# Tuning a nanobody against a Corynebacterium DUF4259 protein

The starting design is a nanobody (VHH) with no reliably modelled position on its target, a DUF4259 domain-containing protein from Corynebacterium. Binding has not been measured: every structure and outcome here is a computed prediction.

Target: MGFWDVGPFDNSAALELVEDLRAGRFSLDVFRFRCAGSAAPDADDAAVVIALNALLTRPEERPAGIGEAELAEIDTAFNRSWLRKQAREILDAEHSSLYAHWEATGEAEEWVRATRGLTRILR

Starting design: QVQLVESGGGLVQPGGSLRLSCAASGSVSSIYPMGWYRQAPGEQRESVASMINNGLALYADSVKGRFTISRDNAKNTVALQMNSLKPEDTAVYYCHADVDLNGEDEDYWGQGTQVTVSS

This is the structural model for those sequences.
Amino acid sequence: MGFWDVGPFDNSAALELVEDLRAGRFSLDVFRFRCAGSAAPDADDAAVVIALNALLTRPEERPAGIGEAELAEIDTAFNRSWLRKQAREILDAEHSSLYAHWEATGEAEEWVRATRGLTRILR
Amino acid sequence: QVQLVESGGGLVQPGGSLRLSCAASGSVSSIYPMGWYRQAPGEQRESVASMINNGLALYADSVKGRFTISRDNAKNTVALQMNSLKPEDTAVYYCHADVDLNGEDEDYWGQGTQVTVSS
């Protein structure tokens, strides 16, 4: 679907993730297995990674219906580490379709600034 | 540093079997998924099988029912039993592990082991 701004939930893939989390349909292990086979995730998969990082790092900004119960299986040390690594890969201009998208719109610098804070280790 | 060493590749006839093994060496302080990926010439690397933290095995649709992944956590090894091999299974098979090193995640790949299925 589409992207309408640089924020972690400003796209169709992130909103679909939120609905899947509310319904208990999302499995990070299955998602990770699918993504790890690709050298560069597509823009929709990249958007999901960024949204998951945002859900874990900014609990006060979680969409309605997403609490600790919905994130319990995702919120582990290992999964956080994997998600941070993927977000860093997504910010790598050489391999990221999502980076290329934002470069084409002239918004890459704004997007990088908004996204980089989500890749840091949580306190 | 972590090193991954694969073994068990080779040449086999269609319908045959092979068993790949991968051992992780070095300091390992966290539970890791370990798995197998493959790449045929001119193609993208693809997921084959992965063993995740809770012992759940994930498989690519193309190998379900033919391949079995197992892990020995005491030895930090993962094995891939490949049965009913087909020519399209021909590829370099890579072991992969994701490691948390001093608060930073790092992924490691083995050097690859060739599997060739040919009559």

Residues are numbered sequentially along each chain, without an antibody numbering scheme. All substitutions are in the binder.

## 1. What do p.Leu58Phe in CDR2 and p.Gly103His in CDR3 do?

Prediction: The design ranks lower than the start. Both side chains grow, but neither design docks convincingly, so contacts cannot explain the drop.

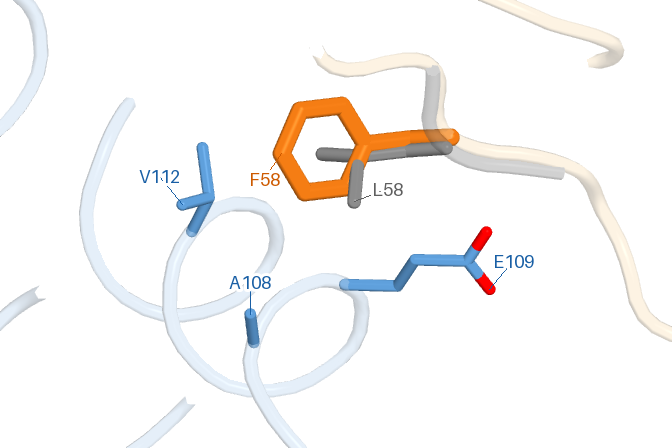
p.Leu58Phe (old side chain gray, new orange) with target Ala108, Glu109 and Val112 (blue), the old binder overlaid on the new pose. Dashes in these pictures mark polar contacts in a single prediction; the text follows the consensus of the predictions, so the two can differ.

## 2. How about p.Ile52Arg in CDR2 with p.Asp98Glu in CDR3?

Prediction: Predicted binding is reduced. An added positive charge and a longer acid leave the binder's placement uncertain.

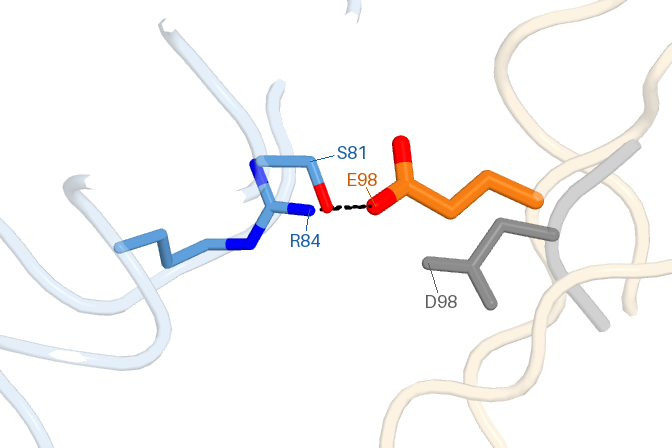
p.Asp98Glu with target Ser81 and Arg84, overlaid on the new pose.

## 3. What if p.Leu58Phe accompanies p.Asp107Tyr in CDR3?

Prediction: This pair ranks lower. Two new aromatic rings bring no dependable binding mode.

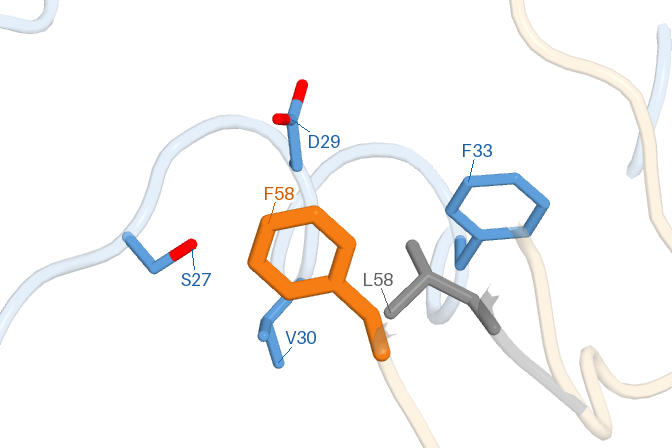
p.Leu58Phe with target Ser27, Asp29, Val30 and Phe33.

## 4. What comes of p.Pro33Tyr in CDR1 with p.Gly103Glu?

Prediction: The step is predicted to weaken binding. Replacing proline and glycine can alter loop flexibility, but there is no trustworthy interface to inspect.

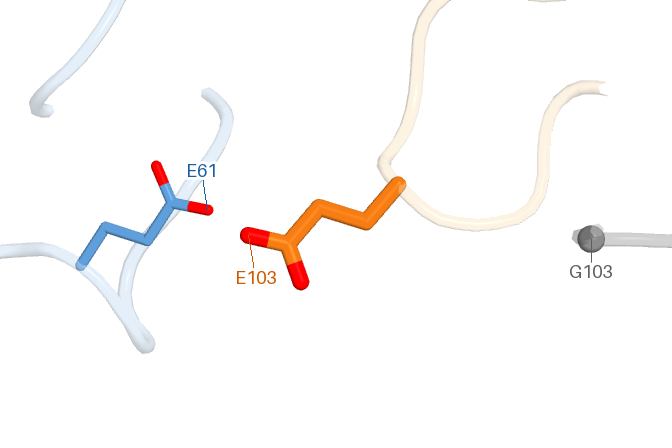
p.Gly103Glu with target Glu61, overlaid on the new pose.

## 5. How do p.Pro33Ile and p.Asp107Glu fare?

Prediction: Together they rank lower. With a branched side chain in CDR1 and a longer acid in CDR3, docking remains unresolved.

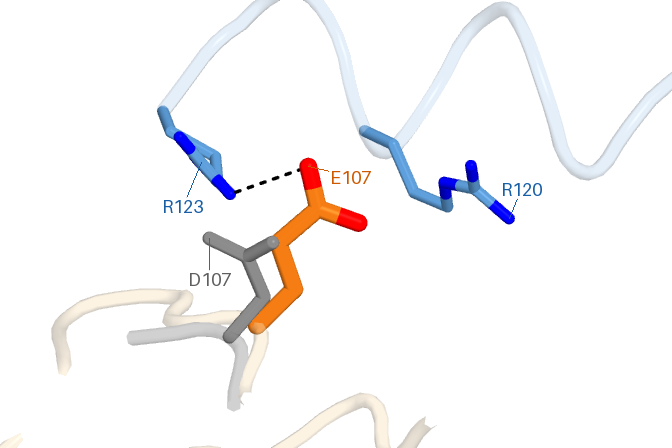
p.Asp107Glu with target Arg120 and Arg123, overlaid on the new pose.

## 6. What does p.Pro33Val do alone?

Prediction: Predicted binding is reduced, again without reliable contacts to say why. The start remains the best design so far.

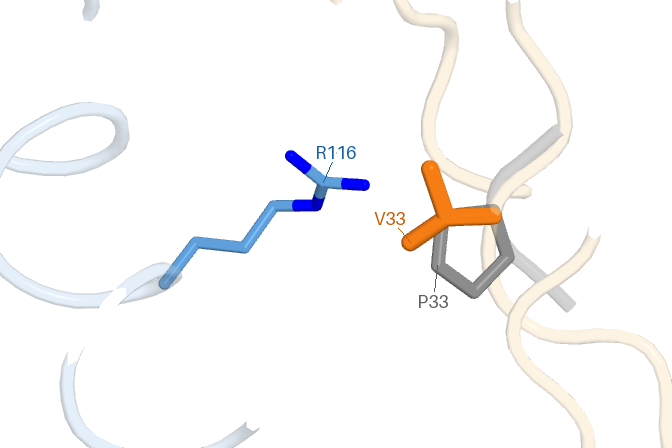
p.Pro33Val with target Arg116, overlaid on the new pose.

## 7. What does p.Asp107Glu do alone?

Prediction: It ranks higher and becomes the best design so far. The binder now takes a defined position, yet Glu107, one methylene longer, makes no consistent target contact, leaving the gain unexplained. By comparison, Ile33 appears to be the liability in step 5.

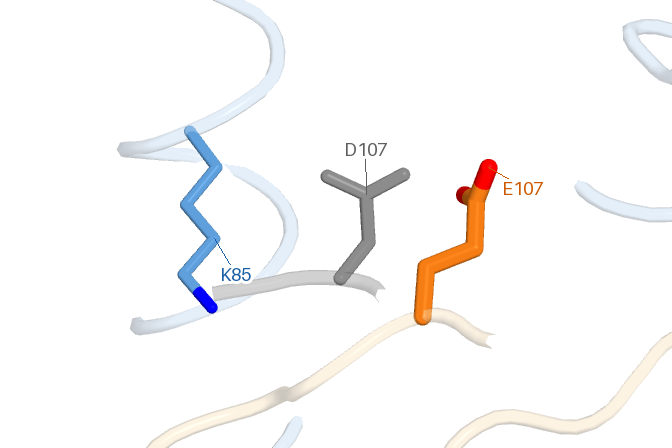
p.Asp107Glu with target Lys85.

## 8. What follows from p.Asp105Tyr in CDR3?

Prediction: Predicted binding is improved, and the substitution is kept. Binder Asp105 forms a salt bridge with target Arg32 and lies against Phe78 and Trp82, while its backbone hydrogen-bonds to Ser81 and Lys85. Tyr105 rests against target Phe78, Ser81 and Trp82 and keeps the backbone bond to Ser81.

Target Arg32 loses its salt bridges to both this position and binder Asp98. A ring probably suits the aromatic face of this helix well enough to outweigh those losses.

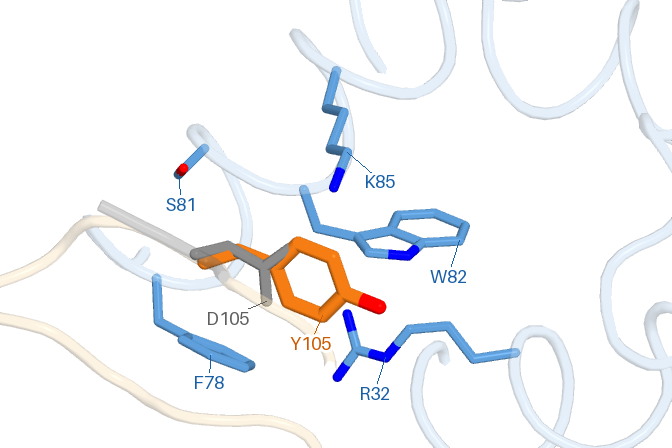
p.Asp105Tyr with target Arg32, Phe78, Ser81, Trp82 and Lys85.

## 9. How about p.Asp98Glu with p.Asp100Asn in CDR3?

Prediction: The pair is predicted to strengthen binding and is carried forward. Binder Asp98 only grazes target Phe78, whereas Glu98 forms a salt bridge with target Arg32. Position 100 leans on Phe78 as either acid or amide. Glutamate's extra reach is a plausible reason, but it is not isolated here, and Glu98 also belongs to the lower-ranked pair in step 2.

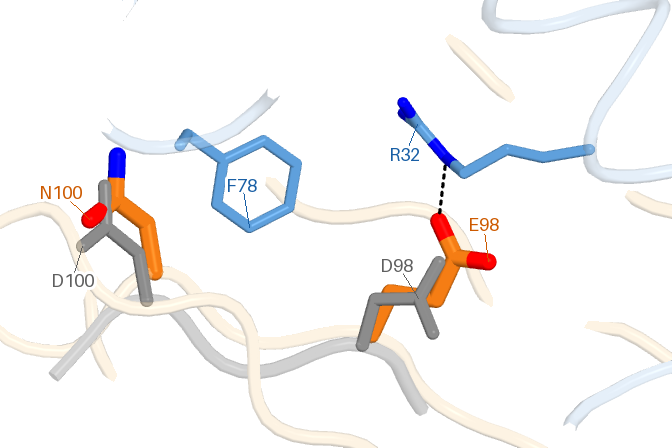
p.Asp98Glu and p.Asp100Asn with target Arg32 and Phe78.

## 10. What do p.Ile52Phe in CDR2 and p.Glu104Asp in CDR3 do?

Prediction: Predicted binding is essentially unchanged, and neither is kept. Binder residue 52 sits against target Asp29 either way. Binder Glu104 hydrogen-bonds to target Ser81 and pairs with the charge of Arg84; the shorter Asp104 merely brushes these and Phe78.

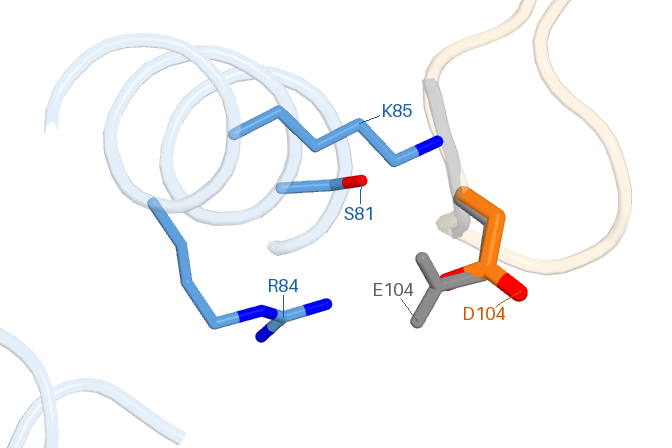
p.Glu104Asp with target Ser81, Arg84 and Lys85.

## 11. And p.Glu104Asp by itself?

Prediction: It ranks about level with the best design so far, which stands. The bonds to target Ser81 and Arg84 again disappear, while binder framework Arg45 gains a backbone-to-backbone hydrogen bond with target Gly37. Either this compensates, or Glu104's bonds contribute little.

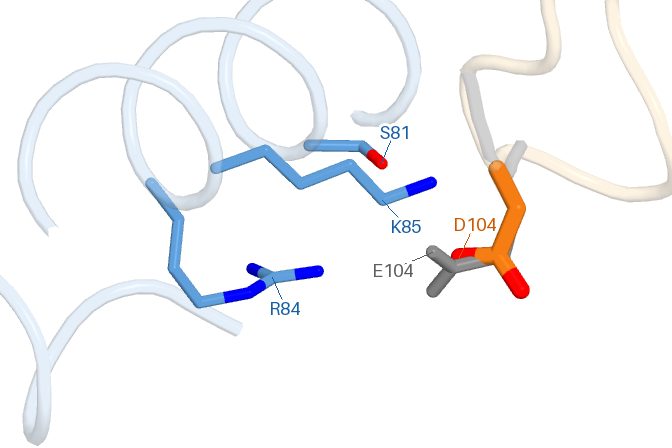
p.Glu104Asp alone, with target Ser81, Arg84 and Lys85.

## 12. What comes of p.Tyr59Lys in CDR2 with p.Glu106Asn in CDR3?

Prediction: The ranking hardly moves, and the pair is set aside. Binder residue 59 only skims target Phe33 in both forms. Neutral Asn106 gives up Glu106's salt bridge to target Lys85, suggesting that this bridge is dispensable.

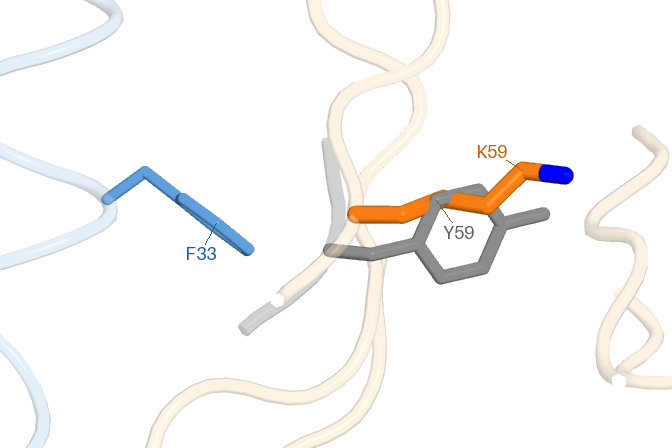
p.Tyr59Lys with target Phe33.

## 13. How do p.Ser50Asp in CDR2 and p.Glu106Tyr fare?

Prediction: Predicted binding is greatly reduced, and both are dropped. The binder adopts a different pose. Its Ser50 nestles against target Phe33, but Asp50 instead forms a salt bridge with target Arg116. Tyr106 loses the link to target Lys85 and finds no lasting partner.

Since step 12 tolerates losing that link, a charge beside hydrophobic Phe33 is a reasonable suspect, although tyrosine's bulk could also matter.

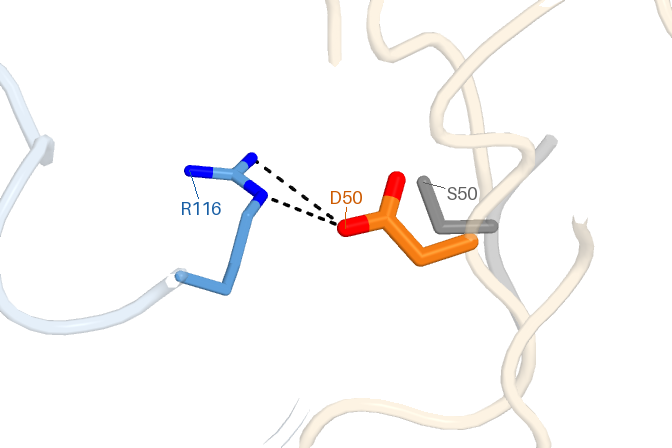
p.Ser50Asp with target Arg116, overlaid on the new pose.

## 14. What follows from p.Tyr105Asp?

Prediction: The reversal ranks far lower, so Tyr105 stays. Tyrosine covers target Phe78, Ser81 and Trp82, with backbone hydrogen bonds to Ser81 and Lys85. With aspartate, the binder can no longer be placed reliably, suggesting that the ring anchors this design. Asp105 does permit docking in step 7, so its cost seems to depend on the surrounding loop.

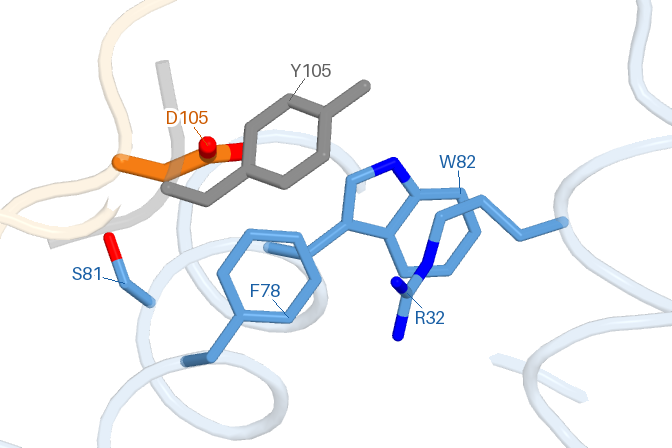
p.Tyr105Asp with target Arg32, Phe78, Ser81 and Trp82.

## 15. What if p.Pro33Leu accompanies p.Asn100Asp?

Prediction: The design ranks higher, and both are kept. Binder residue 33 makes no persistent target contact before or after, and residue 100 stays against target Phe78. However, binder Tyr32 now meets target Asp29 and hydrogen-bonds to it.

Leucine may let CDR1 shift, but neither substitution is isolated, and the designs with tyrosine, isoleucine or valine at position 33 rank below the start. Removing proline is therefore no general recipe.

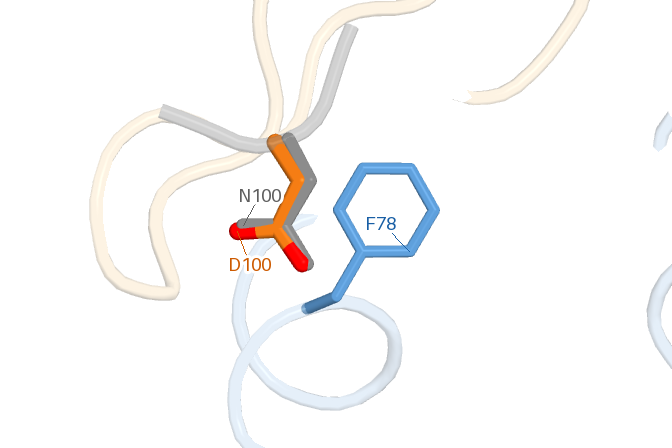
p.Asn100Asp with target Phe78.

## Which design ranks highest?

The design from step 15 ranks far above the start and has a confidently predicted interface. It carries p.Pro33Leu, p.Asp98Glu, p.Asp105Tyr and p.Asp107Glu, with position 100 back to aspartate.

Final design: QVQLVESGGGLVQPGGSLRLSCAASGSVSSIYLMGWYRQAPGEQRESVASMINNGLALYADSVKGRFTISRDNAKNTVALQMNSLKPEDTAVYYCHAEVDLNGEYEEYWGQGTQVTVSS

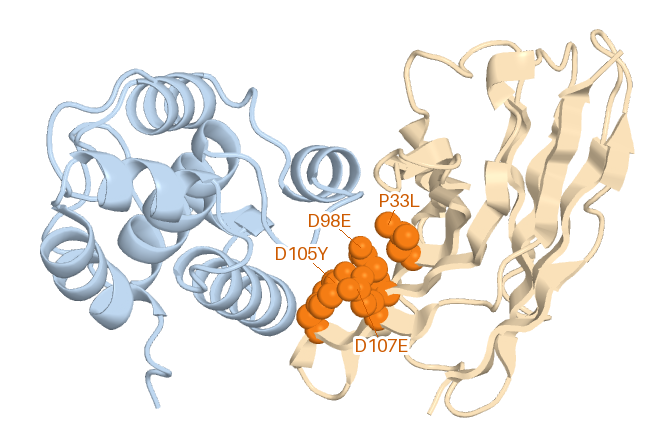
The final complex, with the target pale blue, the binder pale orange and side chains differing from the start as orange spheres.

## What does this target want from a binder?

The predictions most clearly favor an aromatic side chain at binder position 105, where tyrosine lies against target Arg32, Phe78, Ser81 and Trp82. Around it, the favored CDR3 has a long acid at 98 reaching target Arg32, while Asp100 and the Gly103 backbone engage target Phe78. Glutamate is preferred to aspartate at 107, apparently indirectly. The salt bridges from 104 and 106 appear optional.

On the other target helix, binder Tyr32 and Ile52 meet Asp29, while the small Ser47 and Ser50 and hydrophobic Leu58 of the binder surround Phe33. Framework Tyr37 and Arg45 rest on the target loop at Ala36 and Gly37.

The predictions argue against replacing Tyr105 with aspartate, combining an acid at 50 with tyrosine at 106, and judging a design by its salt bridges alone.